Scientist: A histidine sits in a loop of our target, a PRC-barrel domain-containing protein from Brachybacterium, at a site that also includes a strand edge and a helix.

The target reads: MTRRIPAPQHVLELSGATVHGSDGEHVGRVRDIYLHDATGELAAITVSVGRLRGRTVLLPAVAIAPGALTELFDTPSQALTLVVDAAAARAGAAPPDTAHADPQTLRMAARALGIEDAPV

The starting minibinder reads: HVEILYRERLVPPAPPGVHLEIFILVVRYRGRRYLVIIDRYRDENDSQLKIRVREVRSVEEALQ

Computed backbone of the complex, before any changes:
């Protein structure tokens, strides 16, 4: 299982993808993609939540279900599934004002989703 | 799956501390051509990139 975005088509397929919580409920659509420059690994996405408000939430890569990126890239119409339910995702942290989601920002975003540090 | 047919890179003025690149692409995907505009942001002090695909539209529709 990988959280890497190795090819340009993967950026295009991830951008605008429909996002569902672990419960199958709709969260929103992917807007921004943060990549670690040195590795190309996915650091986070932002998701536009709801049609009635222009609210955006920051979802660290750990929030994406194992294998979900692979499934999306294999079947681009498929929704990107999270490891948290849609309500938790909608209540997630706001993205930073900058072009950088530093490690503390990503940890706080994960905690806002109810995701604890590093399972083993 | 994606063939890049044309690529242009623009570096417009940006607020202090931010480097912005705009990529204007024409790509072929599953037999159709698309115009794609991608914004790529870098904070000058960071090792991260923020990418936003701003527009995807069919080239055939754009010619109408």
């Amino acid at each position: 299982m990988t959280r890497r975005i190795p090819a340009p088509q993967h950026v295009l397929e991830l951008s605008g993808a429909t996002v569902h919580g672990s419960d199958g409920e709709h969260v929103g659509r992917v807007r921004d993609i943060y990549l670690h420059d040195a590795t190309g690994e996915l650091a986070a996405i932002t998701v536009s939540v709801g049609r009635l408000r222009g609210r955006t939430v920051l979802l660290p890569a750990v929030a994406i279900a194992p294998g979900a990126l692979t499934e999306l890239f294999d079947t681009p119409s498929q929704a990107l599934t999270l490891v948290v339910d849609a309500a938790a995702a909608r209540a997630g942290a706001a993205p930073p004002d900058t072009a950088h989601a530093d490690p503390q920002t990503l940890r706080m975003a994960a905690r806002a989703l109810g995701i604890e540090d590093a399972p083993v | 799956h994606v063939e890049i047919l044309y690529r242009e890179r623009l570096v417009p003025p940006a607020p202090p501390g931010v480097h912005l690149e705009i990529f204007i692409l024409v790509v072929r995907y599953r037999g159709r051509r698309y115009l794609v505009i991608i914004d790529r942001y870098r904070d000058e002090n960071d090792s991260q990139l923020k990418i936003r695909v701003r527009e995807v539209r069919s080239v055939e529709e754009a010619l109408q």

How do they meet?

Colleague: That histidine is target H100. The binder's fourth strand pairs with target I33, L35 and D37 through backbone hydrogen bonds. All structures and binding effects here are computational judgments of a modelled interface, not measurements.

Scientist: On that binder strand, L49 pairs with target L35 and touches D37, while R52 salt-bridges target D32 beside R31. Which way does L49W/R52E move binding?

Colleague: Downward, in the prediction. No reliable pose emerges. Glutamate may repel target D32, though tryptophan's bulk could also matter.

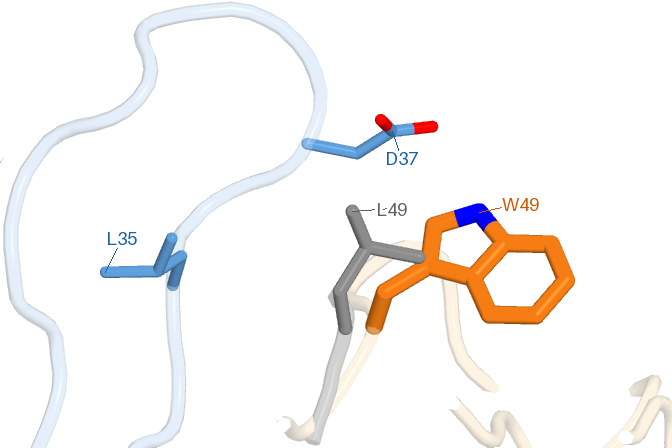
L49W overlaid on the earlier pose near target L35 and D37, with the old side chain gray, the new orange and target residues blue. Dashes in these pictures mark polar contacts in a single prediction; the description keeps to bonds found in a majority of the models.

Scientist: Binder I51 pairs with target I33 and rests against L35. Does L49K/I51D weaken binding?

Colleague: Yes, it is predicted weaker, with no dependable placement. Charges probably suit the nonpolar surface around target L35 poorly.

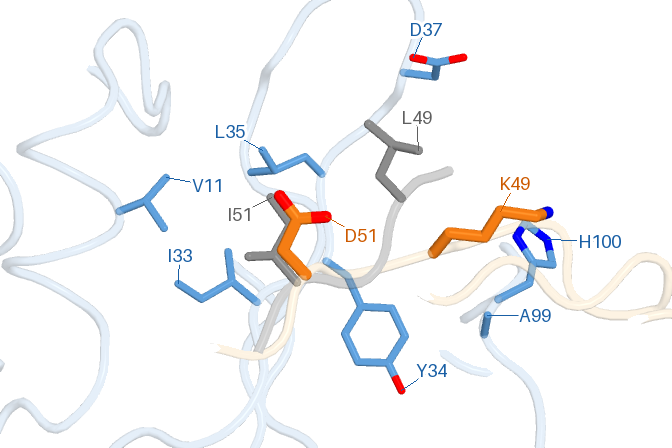
L49K/I51D overlaid on the earlier pose near target I33, L35 and D37.

Scientist: Would L49F/R52E, again changing the contacts with target D37 and D32, make the binder better?

Colleague: Probably not; it looks worse, and its pose is uncertain. R52E recurs, making the charge reversal a suspect.

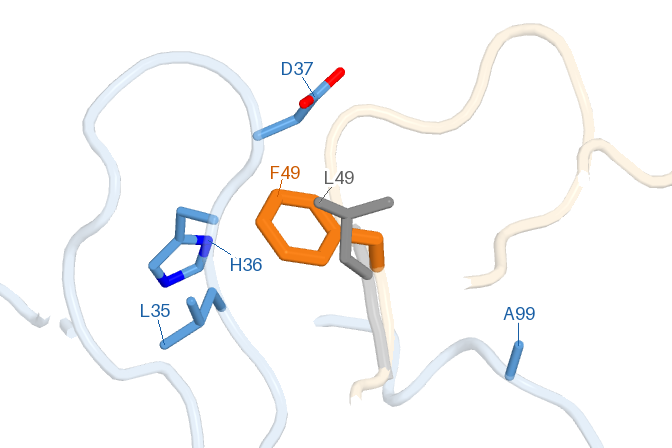
L49F beside target L35, H36 and D37.

Scientist: Binder R42, on the third strand, salt-bridges target D37. Does R42K/L49F gain or lose affinity?

Colleague: Neither; predicted affinity is about the same, so the starting design stays. Lysine keeps the bridge, and F49 adds packing against target L35. That tolerance suggests R52E causes the previous loss.

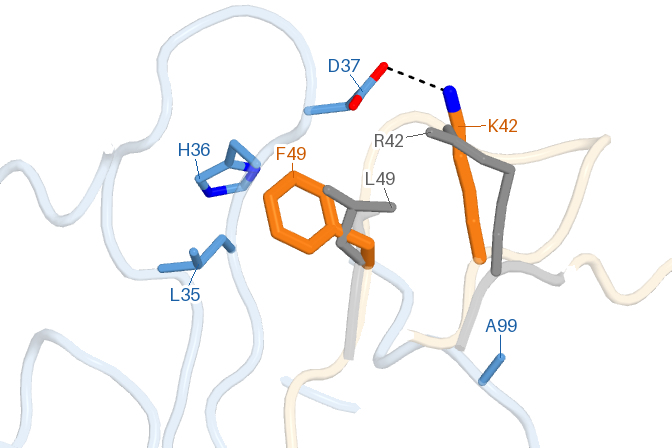
R42K/L49F beside target L35 and D37.

Scientist: Binder D46, on the fourth strand, hydrogen-bonds to target H100. Does D46T/R52P cost us anything?

Colleague: Yes, modelled binding drops, without a trustworthy pose. Proline cannot form the bridge to target D32 and may distort the strand, but threonine could contribute.

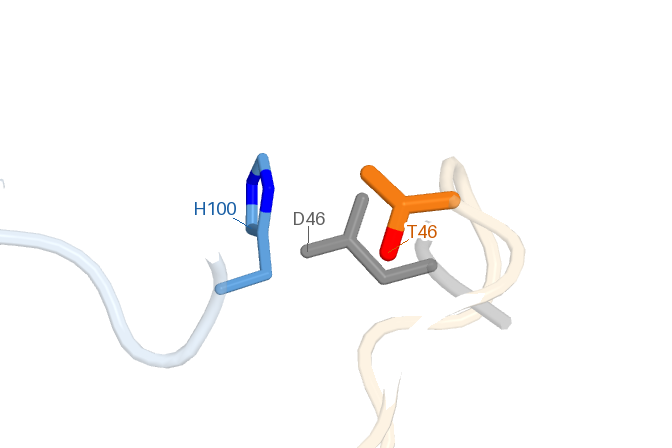
D46T beside target H100.

Scientist: I51K/R52A alters the side chains meeting target L35 and D32. Tighter or looser?

Colleague: Looser, by prediction, and the docking is unresolved. Placing a charge at a nonpolar contact while deleting a salt bridge plausibly hurts.

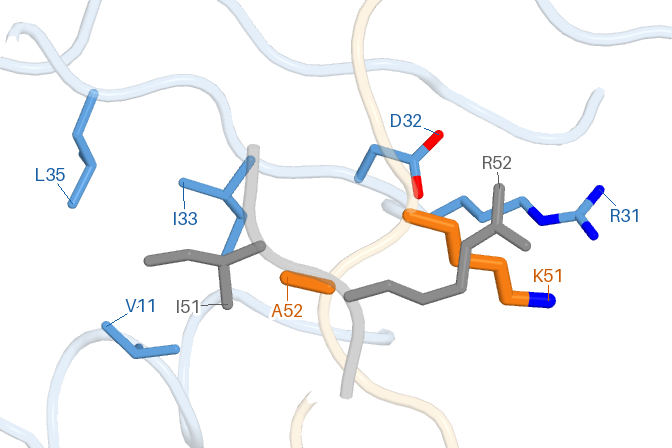
I51K/R52A overlaid on the earlier pose near target R31, D32 and L35.

Scientist: Binder loop residue R30 touches target P76, and binder D46 still meets target H100. Where does R30K/D46E take binding?

Colleague: Sharply upward in the prediction, making this the best design so far. K30 has no steady contact, E46 lies against target H100, and binder D43 gains a hydrogen bond to target A99's backbone. Glutamate's extra reach may help, although neither replacement is isolated.

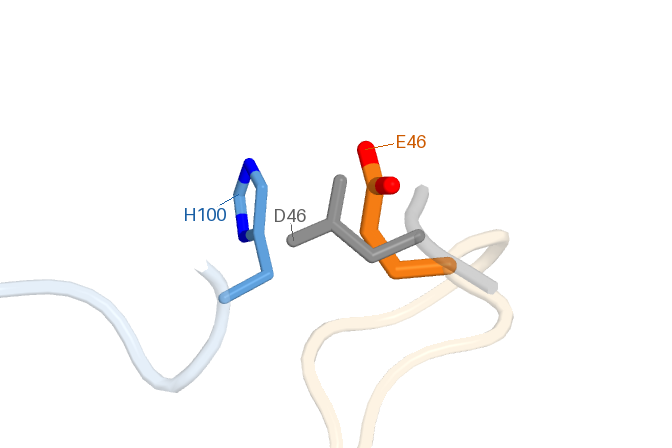
D46E beside target H100.

Scientist: Binder Q48 now touches target L35, H36 and H100 and bonds to A101's backbone. Does Q48T/L49E weaken this design?

Colleague: Yes, it is predicted far weaker, with no credible pose. Threonine may fall short of those partners, and E49 may repel target D37.

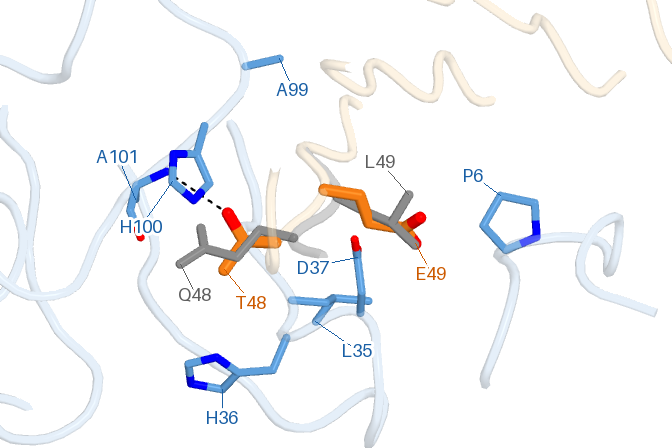
Q48T/L49E near target L35, D37, H100 and A101.

Scientist: Binder L20, on the second strand, has no steady target contact. Would L20G/E46D, which also shortens the side chain against target H100, be better?

Colleague: Probably not; it looks far worse. D46 still touches target H100, but binder D43 loses its bond to target A99. Reduced reach could explain this, as could glycine loosening the fold.

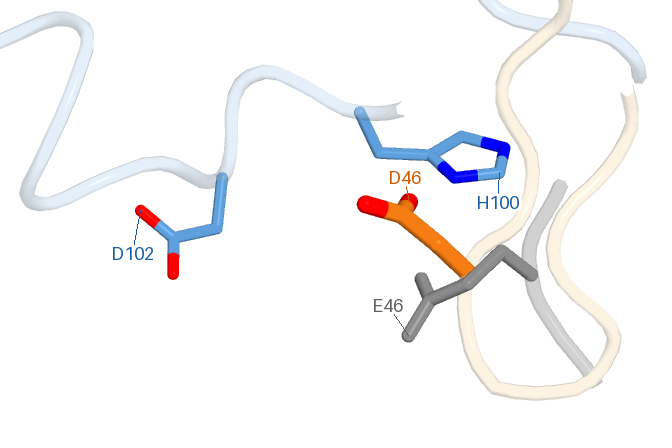
E46D near target H100 and D102.

Scientist: Binder K30 lacks a steady partner, while third-strand D43 hydrogen-bonds to target A99 and H100. Does K30G/D43N gain or lose affinity?

Colleague: It loses much of its predicted affinity. N43 only grazes that target loop. The lost bonds may matter, as may glycine's added flexibility.

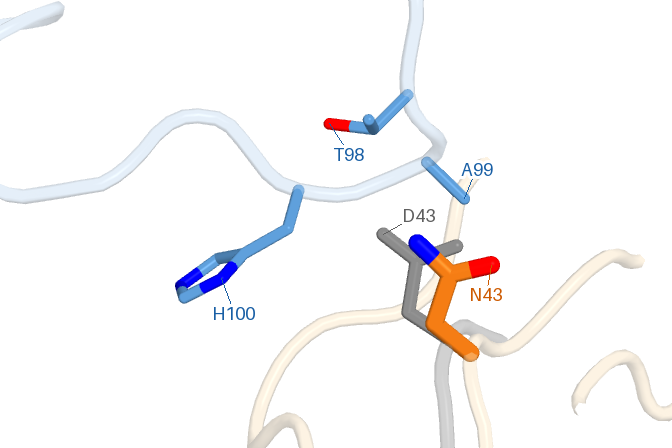
D43N near target T98, A99 and H100.

Scientist: Binder V2, near the chain's beginning, touches target Q9, and binder Q48 reaches target A101. Does V2Y/Q48D cost us binding?

Colleague: No, computed binding gains greatly, and this becomes the best design so far. Y2 meets target P8, D48 hydrogen-bonds to target H36, and binder V27 and Y29 settle against target L12. Better helix packing may contribute, but the replacements share the credit.

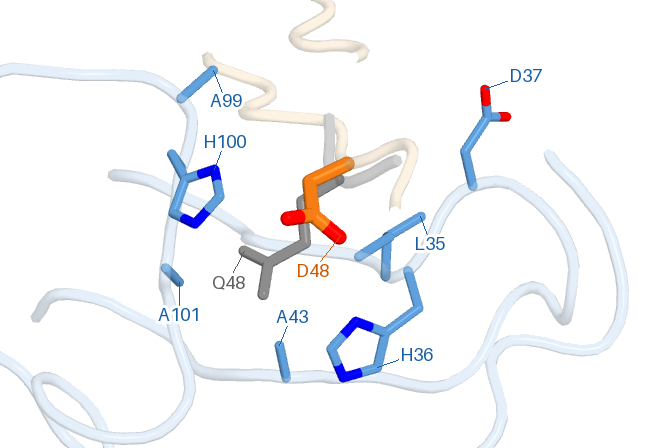
Q48D near target H36, H100 and A101.

Scientist: Binder K30 now salt-bridges target E13, and binder I51 nestles against target V11 and L35. Is K30L/I51Y tighter or looser?

Colleague: Far looser, as modelled, with no reliable placement. Leucine cannot keep the bridge, and tyrosine may fit isoleucine's spot poorly.

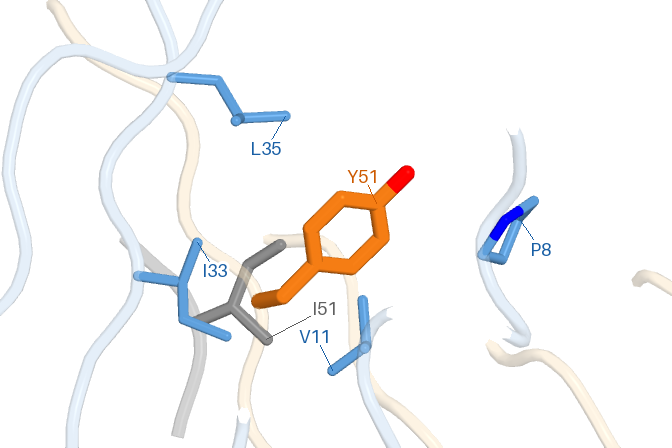
I51Y near target V11, I33 and L35.

Scientist: The binder's own Y34, on its third strand, touches target L12; its L49 touches target D37. Which direction for Y34D/L49F?

Colleague: Steeply downward, by prediction. F49 keeps the strand pairing, but binder D34 and V27 lack contact with target L12. Since phenylalanine is tolerated in an earlier mutant, lost helix packing seems the likelier cause.

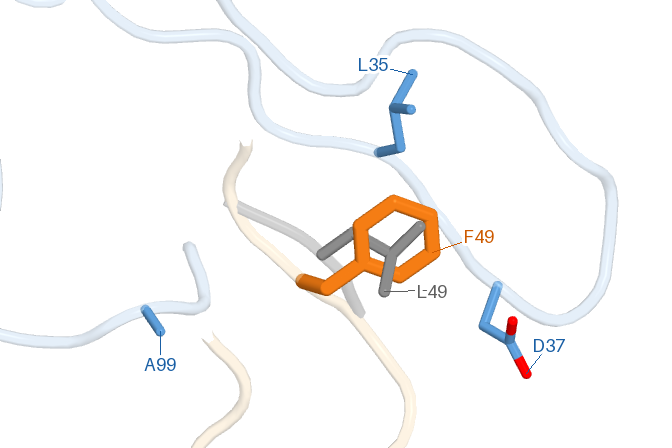
L49F near target L35, D37 and A99.

Scientist: Binder L20 and loop residue E44 have no steady partners, third-strand D39 grazes target A99, and binder D48 bonds to target H36. Does L20I/D39H/E44K/D48Q weaken binding?

Colleague: No, it is predicted stronger and becomes the best design so far. H39 rests on target A99, and Q48 contacts target Y34, H100 and A101. Fuller coverage of that loop may help, though I20 and K44 could act indirectly.

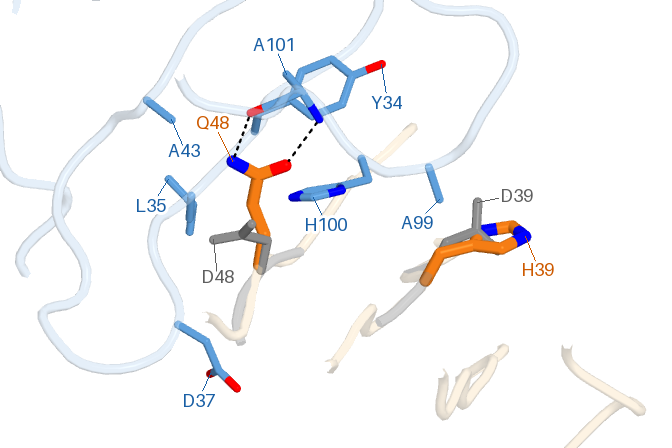
D39H/D48Q near target Y34, A99, H100 and A101.

Scientist: Binder H39 and E46 hold target A99 and H100, while binder R40 salt-bridges target D37, which binder L49 also touches. Would H39D/R40H/E46S/L49Q be better?

Colleague: Probably not; it looks far worse. Binder D39 and H40 disengage, and S46 touches target H100 without a hydrogen bond. Q49 gains one to target D37, apparently too little compensation.

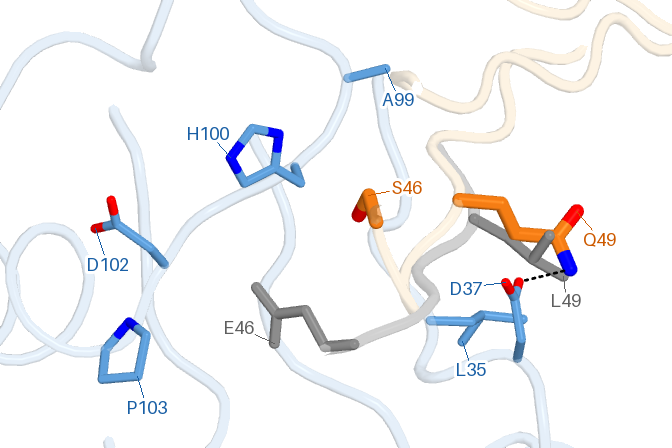
E46S/L49Q near target L35, D37 and H100.

Scientist: Binder Y29, on the second strand, covers target Q9 and L12 and hydrogen-bonds to E13. Binder Y41, on the third, touches target H100. Does Y29H/Y41G gain or lose affinity?

Colleague: It loses predicted affinity. H29 keeps target Q9 and L12 but misses E13, and G41 merely brushes target A99. Either lost tyrosine could be responsible.

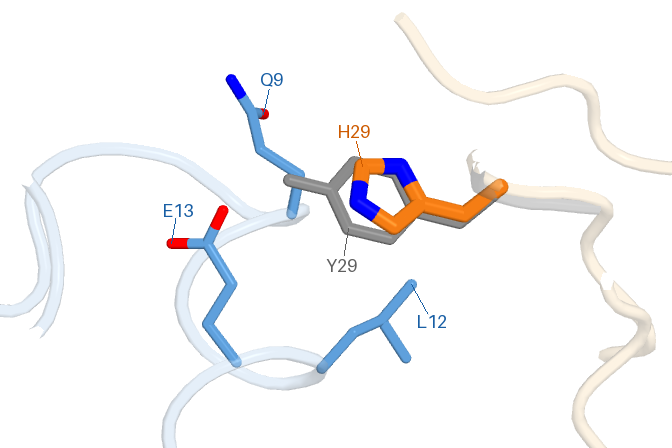
Y29H beside target Q9, L12 and E13.

Scientist: Y2L/H39F/L49F/I51Y changes residues touching target P8, A99, D37 and V11, respectively. Is there a cost?

Colleague: Yes, a large one in modelled binding. Strand pairing survives, but L2 shifts to target L12, F39 disengages, and binder V27 and Y29 lose helix packing. Both I51Y mutants fare badly, hinting at a poor fit without isolating it.

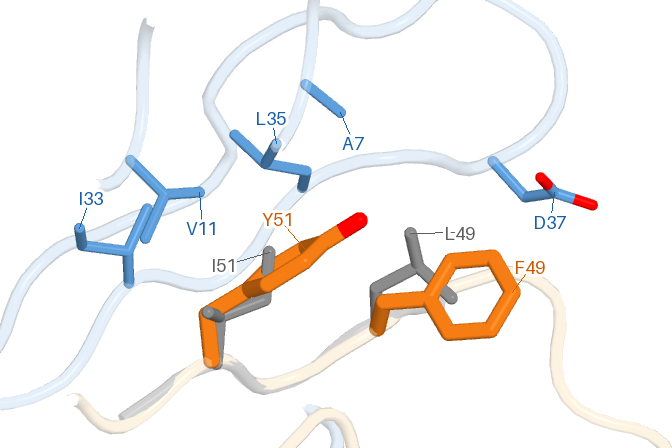
L49F/I51Y near target V11, I33, L35 and D37.

Scientist: Binder Y2 rests on target P8, and binder E46 hydrogen-bonds to target H100. Is Y2V/E46D tighter or looser?

Colleague: Far looser in the prediction, with no dependable pose. Both side chains shrink, so either might fall short of its partner.

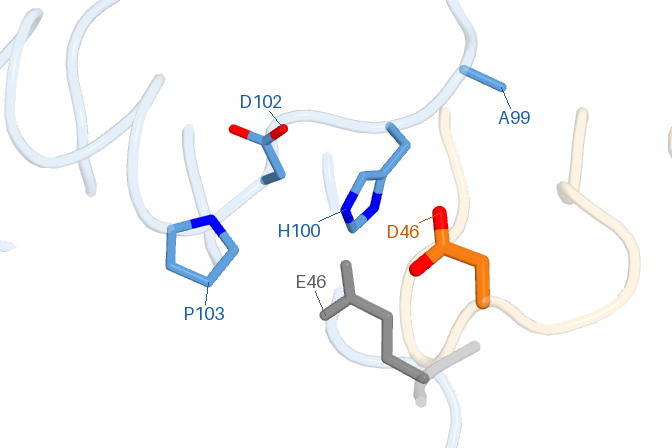
E46D near target H100, D102 and P103.

Scientist: At those same contacts, which way does Y2V/E46Y move binding?

Colleague: Predicted binding is about unchanged, so the best design so far stays. V2 touches target Q9, while Y46 hydrogen-bonds to target H100 and lies against D102 and P103. Since both mutants carry Y2V, aspartate at binder position 46 looks too short, though Y46 may also offset a cost of V2.

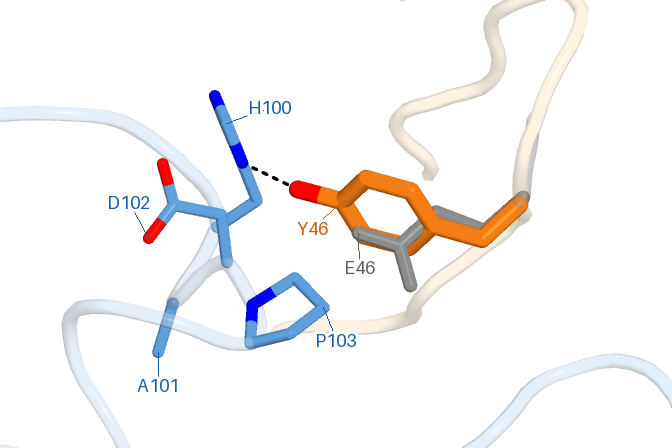
E46Y near target H100, D102 and P103.

Scientist: Which design is best overall?

Colleague: The one carrying V2Y/L20I/R30K/D39H/E44K/D46E, predicted to bind far better than the start, with a confidently modelled interface.

Its sequence is: HYEILYRERLVPPAPPGVHIEIFILVVRYKGRRYLVIIHRYRDKNESQLKIRVREVRSVEEALQ

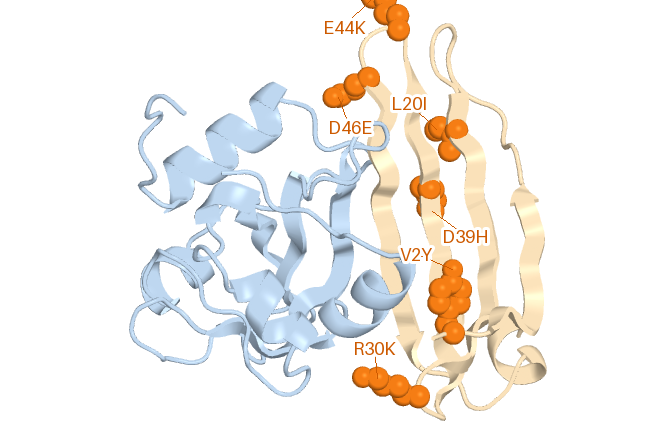
The final complex, with the target pale blue, the binder pale orange and side chains changed from the start as orange spheres.

Scientist: So what does this target want from a binder?

Colleague: The predictions favor a strand paired along target I33 to D37, with leucine at binder position 49, where phenylalanine can be tolerated, isoleucine at 51 against target V11 and L35, and arginine at 52 for target D32.

Around target A99 to A101, they favor binder H39, Y41 and a long hydrogen-bonding side chain at 46, glutamate or tyrosine. Glutamine at binder position 48 reaches that loop too, although aspartate also appears in an improved mutant. On the helix, binder V27, Y29 and Y34 supply nonpolar and aromatic cover for target L12. Positive binder residues K30 and R40 meet target E13 and D37.

They disfavor charges at binder positions 49 and 51, tyrosine at 51, losing R52 or D43, short side chains at 46, and glycine replacements. Because every mutant combines replacements, these individual preferences remain inferences.